Student: The target is the sulfur carrier protein ThiS from Gammaproteobacteria.

Target sequence: MQIILNGSPREIADGMRVSELVEYLELLGQRFAIEINAELIPRSRFAEHRLAPGDKVEIIQAVGGG

Starting antibody Fv, numbered sequentially along each chain: VH: EVKLEESGGGLVQPGGSMKLSCVASGIDFKVKAISWVRQSPEKGLEWVAEILGEVMNYATHYAASVKGRFTISRDDSKSSVYLQMNNLRPEDTGIYYCTTRYSSSDGKAYWGQGTSLTVSS VL: DIVLTQSPASLAVSLGQRATISCRASESVLDDGENFLNWFQQRPGQPPKLLIYAGSNLASGVPARFSGSGSGTDFSLNIHPMEEDDTAMYFCQQTFSNVITFGGGTKLEIK

Predicted structure:
Amino acid sequence: MQIILNGSPREIADGMRVSELVEYLELLGQRFAIEINAELIPRSRFAEHRLAPGDKVEIIQAVGGG
Amino acid sequence: EVKLEESGGGLVQPGGSMKLSCVASGIDFKVKAISWVRQSPEKGLEWVAEILGEVMNYATHYAASVKGRFTISRDDSKSSVYLQMNNLRPEDTGIYYCTTRYSSSDGKAYWGQGTSLTVSS
Amino acid sequence: DIVLTQSPASLAVSLGQRATISCRASESVLDDGENFLNWFQQRPGQPPKLLIYAGSNLASGVPARFSGSGSGTDFSLNIHPMEEDDTAMYFCQQTFSNVITFGGGTKLEIK
């Protein structure tokens, strides 16, 4: 299925969860914010949230932390 | 097989410049975040800089001790990361490693063997 | 910057016994149930090797006698039973901040 990742089309496995997308994109251990269709998805929901065709996914670095 | 190989270290006078290189093989380089980490007997392990992968628009971050003097960059076509070091100080002396973060694809984080930098009169 | 304080700085442990190394962070490294804290082993003359990621997860190929525990600001690395090959430096690392930091290290050796 196709999603829009940071403004660009990307092919991913059907029914992929956000946790699986994070692993696929090599983002483990990094702090970032993820929005899906303009809704912020907290890390506690990554394992349960399934992506859908045409989802607009925005991944940005988390600010600060220090 | 994954391999990271650093080069470009040596002896340099205070105030001088040096450029380190790290060449990677066996990984999908453009998605990887790559860091430089240095080691000395006095300070142990000290993270220096990181350049993130394509998804994060290759964002860069620096330790306060090197910010404004060091520049990390990458060339994905050569599977390479660079560290341009300017206005070097004796405290920059150490072994410089390039490293990757943990990846679930192989369950590992990779480190090169290191390249030695000595900043001394 | 997040300061990581390791203790003890040096530890000698008899073969077969338990080694415990502590790492305390100056501020929490927990974000939505994930601890952004890793443990590395560095044997003499070698680069560091990842042992534990996200507080408690073993990296690939790491023996089960290594374990990580703790959350937020207080973390421990345990080695049980202690083996001769475990003589090394051990470092904690946080990746919670965009400015990554390491602990000062703990030297572990056979008593």
């Amino acid at each position: 299925m196709q999603i829009i990742l940071n403004g660009s089309p990307r092919e991913i496995a059907d029914g992929m969860r956000v946790s699986e997308l994070v692993e696929y994109l090599e983002l483990l251990g990094q702090r970032f914010a993820i929005e899906i269709n303009a809704e912020l998805i907290p890390r506690s929901r990554f394992a349960e949230h399934r992506l859908a065709p045409g989802d607009k996914v925005e991944i940005i670095q988390a600010v600060g932390g220090g | 097989e994954v391999k990271l190989e650093e080069s470009g270290g040596g002896l340099v006078q205070p105030g001088g410049s040096m450029k380190l290189s790290c060449v990677a093989s066996g990984i999908d380089f453009k998605v990887k975040a790559i860091s430089w980490v240095r080691q000395s007997p006095e300070k142990g392990l000290e993270w220096v800089a990181e350049i993130l992968g394509e998804v994060m628009n290759y964002a860069t971050h620096y330790a306060a001790s090197v910010k404004g003097r060091f520049t990390i960059s990458r060339d994905d076509s050569k599977s390479s990361v660079y560290l341009q070091m300017n206005n070097l100080r004796p405290e920059d002396t150490g072994i410089y490693y390039c490293t990757t973060r943990y990846s679930s694809s192989d369950g590992k984080a990779y480190w090169g063997q290191g390249t030695s930098l000595t900043v001394s009169s | 910057d997040i300061v990581l304080t390791q203790s003890p700085a040096s530890l000698a442990v008899s073969l077969g016994q338990r080694a415990t190394i502590s790492c305390r962070a100056s501020e929490s490294v927990l974000d939505d149930g994930e601890n952004f804290l890793n443990w590395f082993q560095q044997r003499p003359g070698q680069p560091p090797k990842l042992l534990i990621y996200a507080g408690s997860n073993l990296a690939s190929g790491v023996p089960a006698r290594f374990s990580g525990s703790g959350s937020g600001t207080d973390f421990s690395l345990n080695i049980h039973p202690m083996e001769e090959d475990d003589t090394a430096m051990y470092f904690c690392q946080q990746t919670f901040s965009n400015v990554i930091t390491f602990g000062g290290g703990t030297k572990l050796e056979i008593k």

Tutor: Every structure here, and every gain, loss or neutral effect, is a computational estimate rather than a measurement.

Student: What does heavy-chain G107K do?

Tutor: Predicted binding is unchanged. Neither glycine nor lysine at this CDR-H3 position keeps hold of the target, so the starting sequence remains the working design.

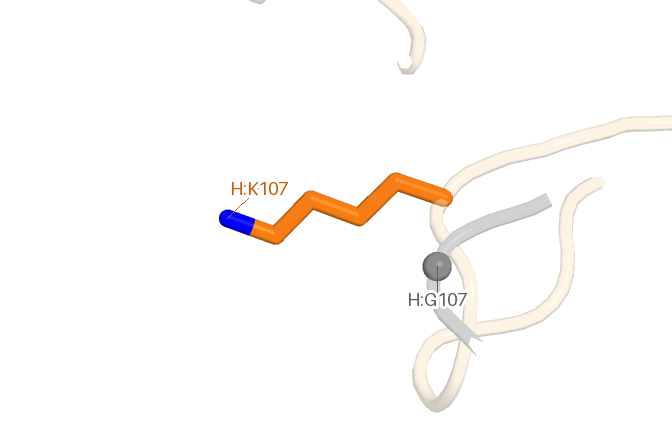
Heavy-chain G107K has no target residue nearby; close-ups show old side chains in gray, new ones in orange and target residues in blue. These views use one predicted model apiece and draw its polar contacts as dashes; the text goes by what most predictions agree on, which may be fewer bonds.

Student: And light-chain D32G with F96L?

Tutor: The candidate ranks about the same, so neither edit is kept. In CDR-L1, aspartate lies against target P42 and R43 and hydrogen-bonds to the R43 backbone; glycine only grazes the area. In CDR-L3, leucine still meets target R31 but loses phenylalanine's backbone hydrogen bond. The contacts don't explain why these losses are tolerated.

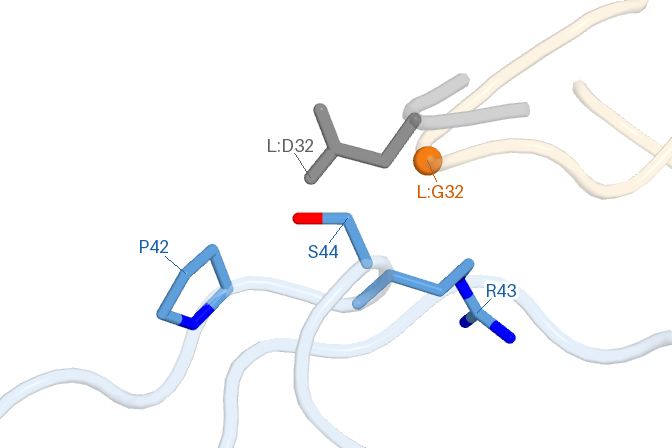
Light-chain D32G with target P42, R43 and S44.

Student: What about heavy-chain V31I?

Tutor: It leaves predicted binding unchanged. Both side chains rest against target E26 from CDR-H1, and the extra carbon finds no new partner.

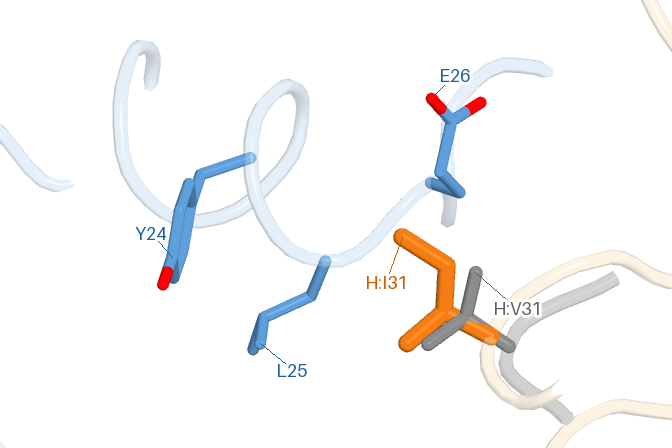
Heavy-chain V31I with target Y24, L25 and E26.

Student: Light-chain E27S?

Tutor: The ranking holds level. This CDR-L1 position has no lasting target contact with or without its charge.

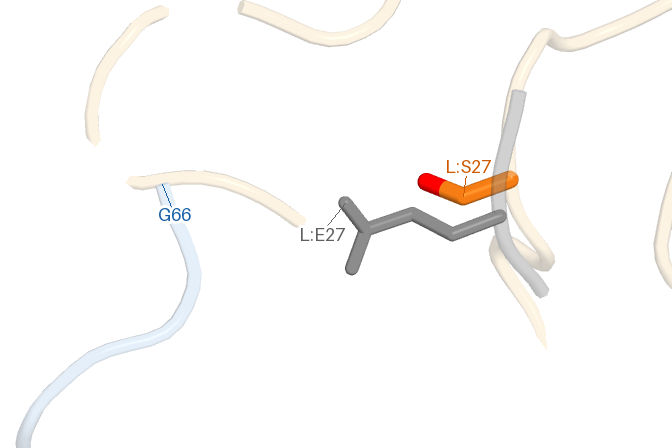
Light-chain E27S with target G66.

Student: How does light-chain F96W fare?

Tutor: Again, predicted binding is unchanged. Tryptophan keeps both the packing and the backbone hydrogen bond with target R31, so the larger ring seems to fit without adding anything.

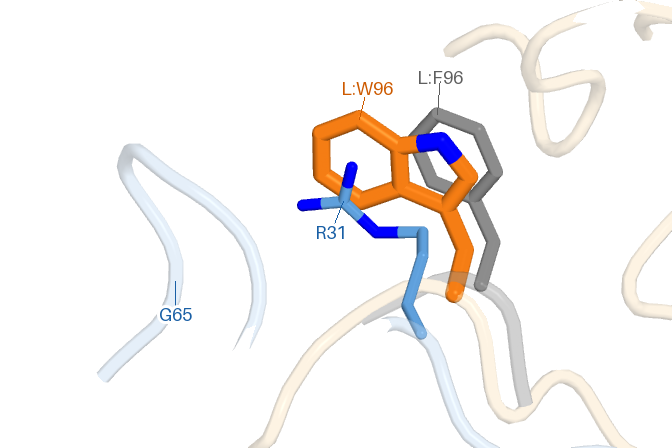
Light-chain F96W with target R31 and G65.

Student: And heavy-chain M56N?

Tutor: It ranks far worse. This CDR-H2 methionine nestles against target L27, F32, I59, I60 and Q61, a largely hydrophobic patch. With asparagine, no reliable bound arrangement emerges. A short polar side chain probably cannot replace a long, flexible, greasy one here.

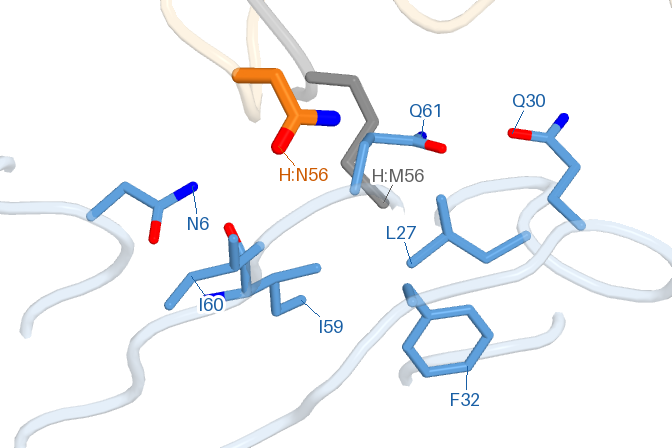
Heavy-chain M56N with target N6, L27, Q30, F32, I59, I60 and Q61.

Student: What happens with heavy-chain L52G?

Tutor: Predicted binding is reduced. Glycine loses leucine's packing against target Q61, and heavy-chain M56 slips off target I60. Leucine may both touch the target and brace CDR-H2.

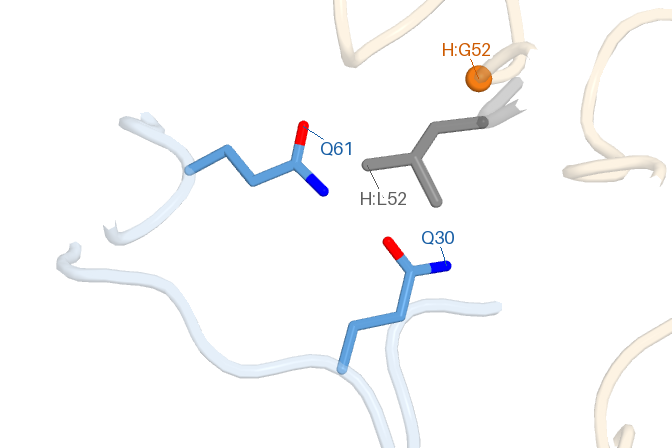
Heavy-chain L52G with target Q30 and Q61.

Student: Light-chain E34Q?

Tutor: This candidate ranks better and becomes the working design. The CDR-L1 glutamate forms a salt bridge with target R43. Glutamine instead packs against and hydrogen-bonds to that arginine, and also bonds to the backbone of target L28. Light-chain D31 and D32 gain backbone hydrogen bonds to R43 too. An amide can donate as well as accept hydrogen bonds, which may outweigh the lost charge.

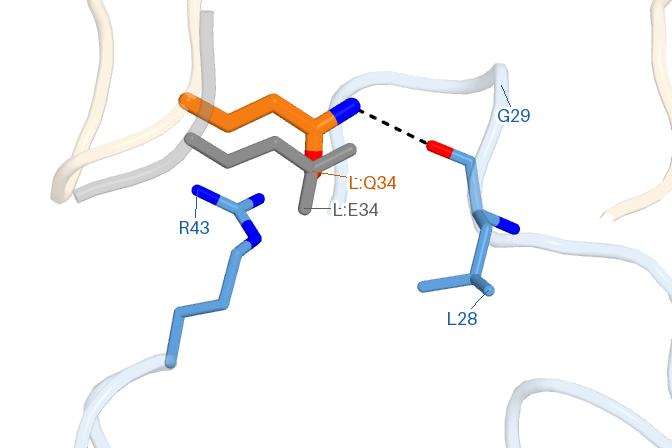
Light-chain E34Q with target L28, G29 and R43.

Student: What does heavy-chain K32S do?

Tutor: Predicted binding is unchanged, and the edit is set aside. In CDR-H1, lysine's packing and salt bridge with target E26 give way to a serine hydrogen bond, so the positive charge appears dispensable.

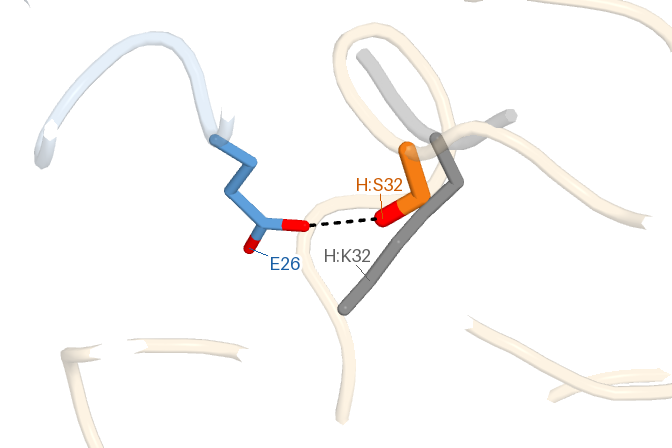
Heavy-chain K32S with target E26.

Student: And heavy-chain S105A?

Tutor: It ranks level with the working design. The CDR-H3 serine has no persistent target contact, and alanine merely brushes target E26.

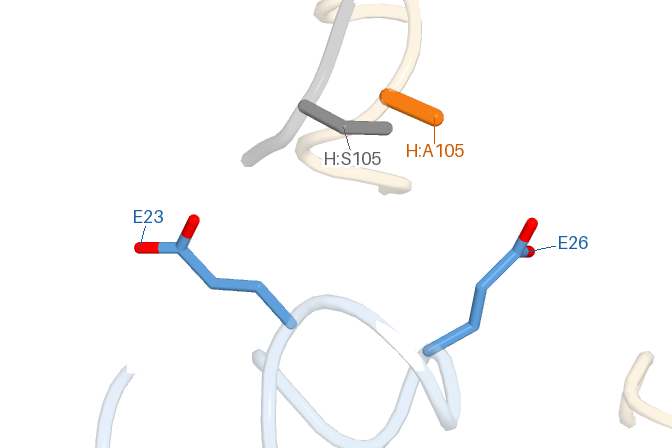
Heavy-chain S105A with target E23 and E26.

Student: How about heavy-chain V31H?

Tutor: Predicted binding is improved, and the edit joins the working design. Valine touches only target E26, while histidine also reaches target L25. Since isoleucine makes no difference, the ring's shape or polarity may matter more than simply adding bulk.

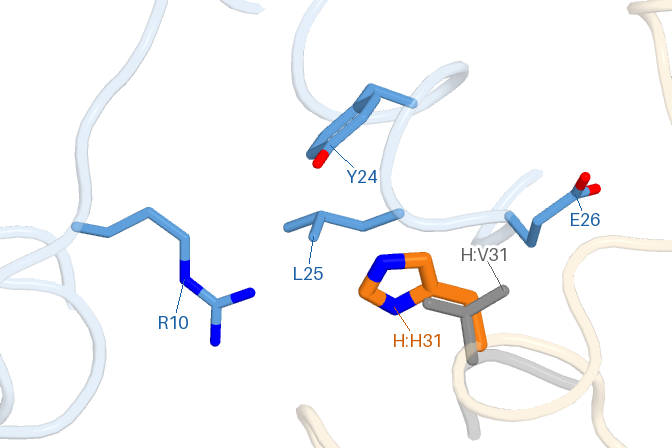
Heavy-chain V31H with target R10, Y24, L25 and E26.

Student: Heavy-chain Y102H together with light-chain D32L?

Tutor: The pair ranks far worse. In CDR-H3, tyrosine and histidine both just skim target L28. Light-chain leucine, however, gives up aspartate's packing on target P42 and its hydrogen bonds with target R43, and light-chain D31 loses its backbone bond to R43. That suggests a disturbed CDR-L1, but neither edit is tested alone, and the earlier candidate with glycine here holds level.

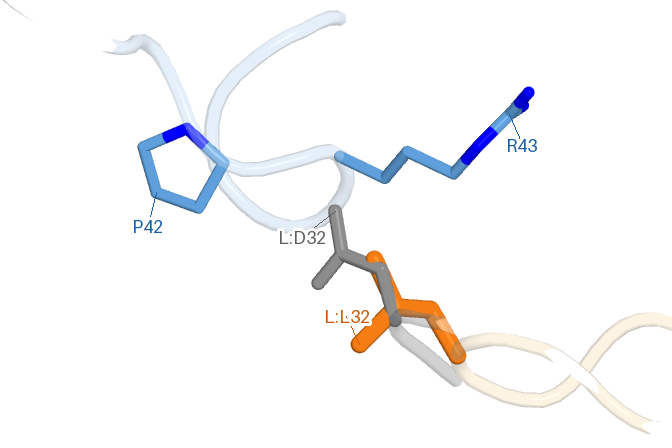
Light-chain D32L with target P42 and R43.

Student: What about light-chain L30D?

Tutor: Predicted binding is reduced. Neither residue engages the target, but neighboring light-chain D31 and D32 lose backbone hydrogen bonds to target R43, and D32 leaves target P42. Leucine may help hold CDR-L1 in shape.

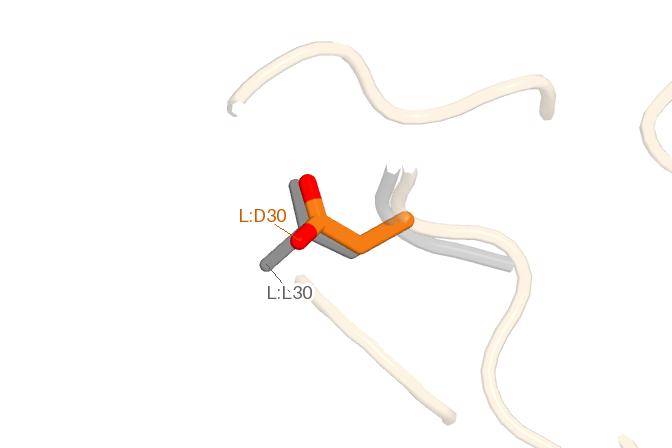
Light-chain L30D, with no target residue close enough to draw.

Student: And light-chain D31K?

Tutor: It ranks far worse. In the working design, this aspartate forms salt bridges with target R31 and R43. Lysine removes them and puts a positive charge beside R31, while light-chain D32 loses its hydrogen bonds with R43. Charge repulsion is a likely cause.

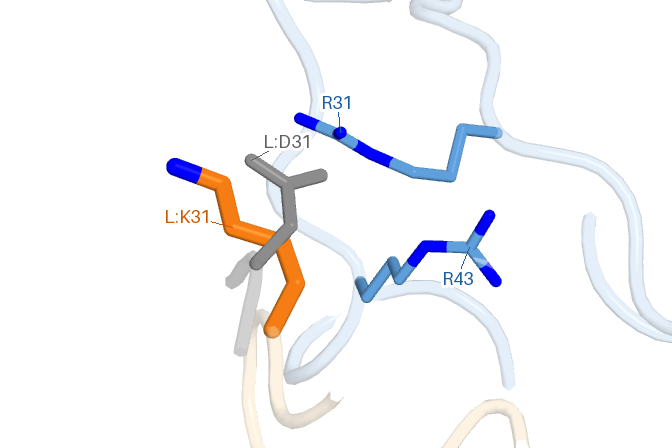
Light-chain D31K with target R31 and R43.

Student: What do heavy-chain K32S and light-chain V29L do together?

Tutor: The candidate ranks better, and both edits enter the working design. Serine gives up lysine's salt bridge and only grazes target E26, while the CDR-L1 position stays clear of the target as valine or leucine. Heavy-chain H31 gains a hydrogen bond to target R10 and packing on target Y24, although heavy-chain D28 comes near the like-charged E26. CDR-H1 may be settling differently. K32S alone is neutral before the histidine arrives, so neither edit can take sole credit.

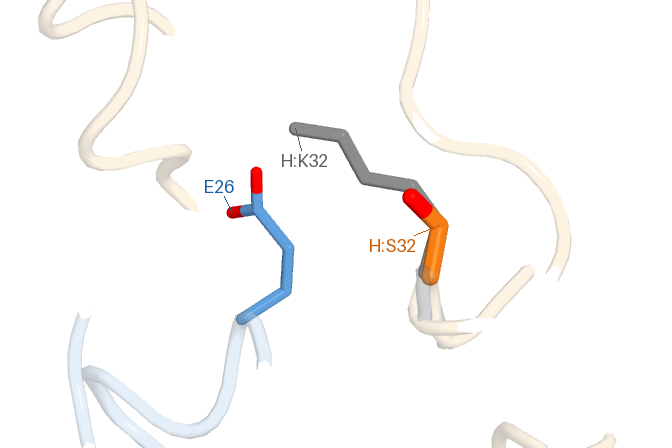
Heavy-chain K32S with target E26.

Student: Heavy-chain A33Q with light-chain D32E?

Tutor: Predicted binding is reduced. In CDR-H1, glutamine packs against and hydrogen-bonds to target Q30, which alanine hardly reaches. Glutamate keeps the hydrogen bonds with target R43 but loses target P42. Heavy-chain L52, M56 and R101 also lose packing on target Q61, F32 and Q30, respectively. The new bond may come at the cost of crowding, though either edit could be responsible.

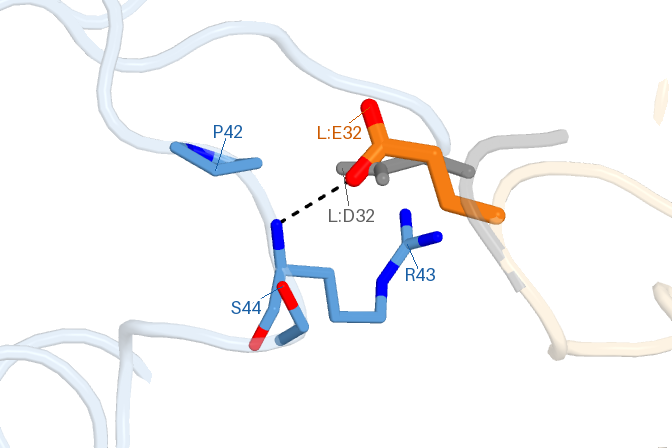
Light-chain D32E with target P42, R43 and S44.

Student: And heavy-chain L52R with light-chain N98K?

Tutor: This candidate ranks worse. Arginine keeps leucine's contact with target Q61 and adds a hydrogen bond to target Q30. In CDR-L3, lysine loses asparagine's hydrogen bond to Q61. That loss or the added positive charge could hurt, but the effects cannot be separated.

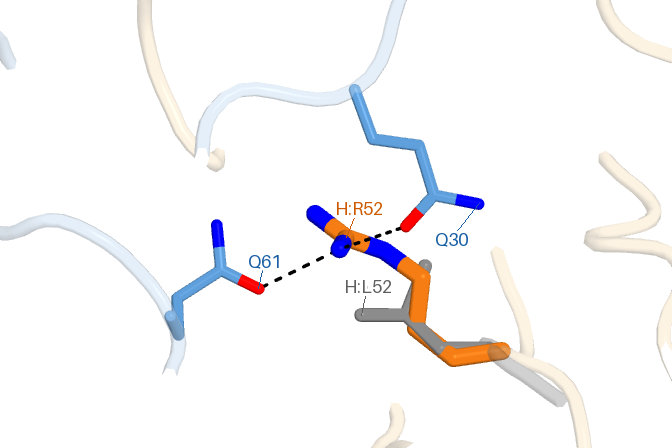
Heavy-chain L52R with target Q30 and Q61.

Student: Which design comes out best overall?

Tutor: The one carrying heavy-chain V31H and K32S with light-chain V29L and E34Q. It ranks far better than the start, and its interface is predicted with confidence.

Final sequence: VH: EVKLEESGGGLVQPGGSMKLSCVASGIDFKHSAISWVRQSPEKGLEWVAEILGEVMNYATHYAASVKGRFTISRDDSKSSVYLQMNNLRPEDTGIYYCTTRYSSSDGKAYWGQGTSLTVSS VL: DIVLTQSPASLAVSLGQRATISCRASESLLDDGQNFLNWFQQRPGQPPKLLIYAGSNLASGVPARFSGSGSGTDFSLNIHPMEEDDTAMYFCQQTFSNVITFGGGTKLEIK

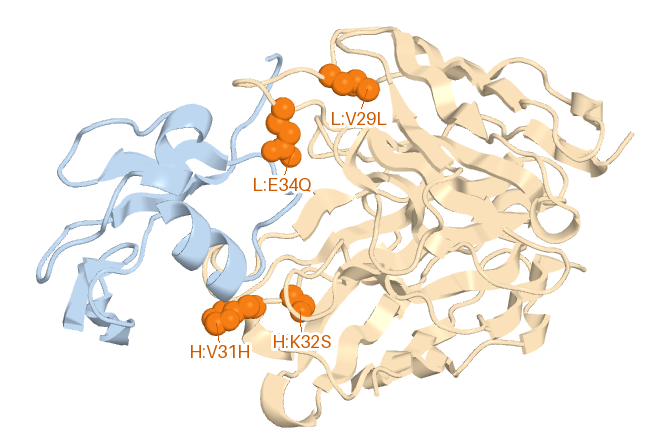
The final complex, with the target pale blue, the binder pale orange and side chains that differ from the start as orange spheres.

Student: So what does this target want from a binder?

Tutor: The predictions favor a long hydrophobic side chain, heavy-chain M56, on the patch around target F32, I59 and I60, with heavy-chain L52 beside target Q61. Facing target R31 and R43, they favor a negative charge at light-chain 31 and a neutral amide at light-chain 34, with leucine at light-chain 30 apparently supporting the loop. Near target L25 and E26, they favor histidine at heavy-chain 31, and a small serine suffices next to it.

They argue against a short polar residue at heavy-chain 56, glycine at heavy-chain 52, aspartate at light-chain 30 and a positive charge at light-chain 31. Keeping light-chain D32 and N98 also looks prudent, though that evidence comes only from paired edits.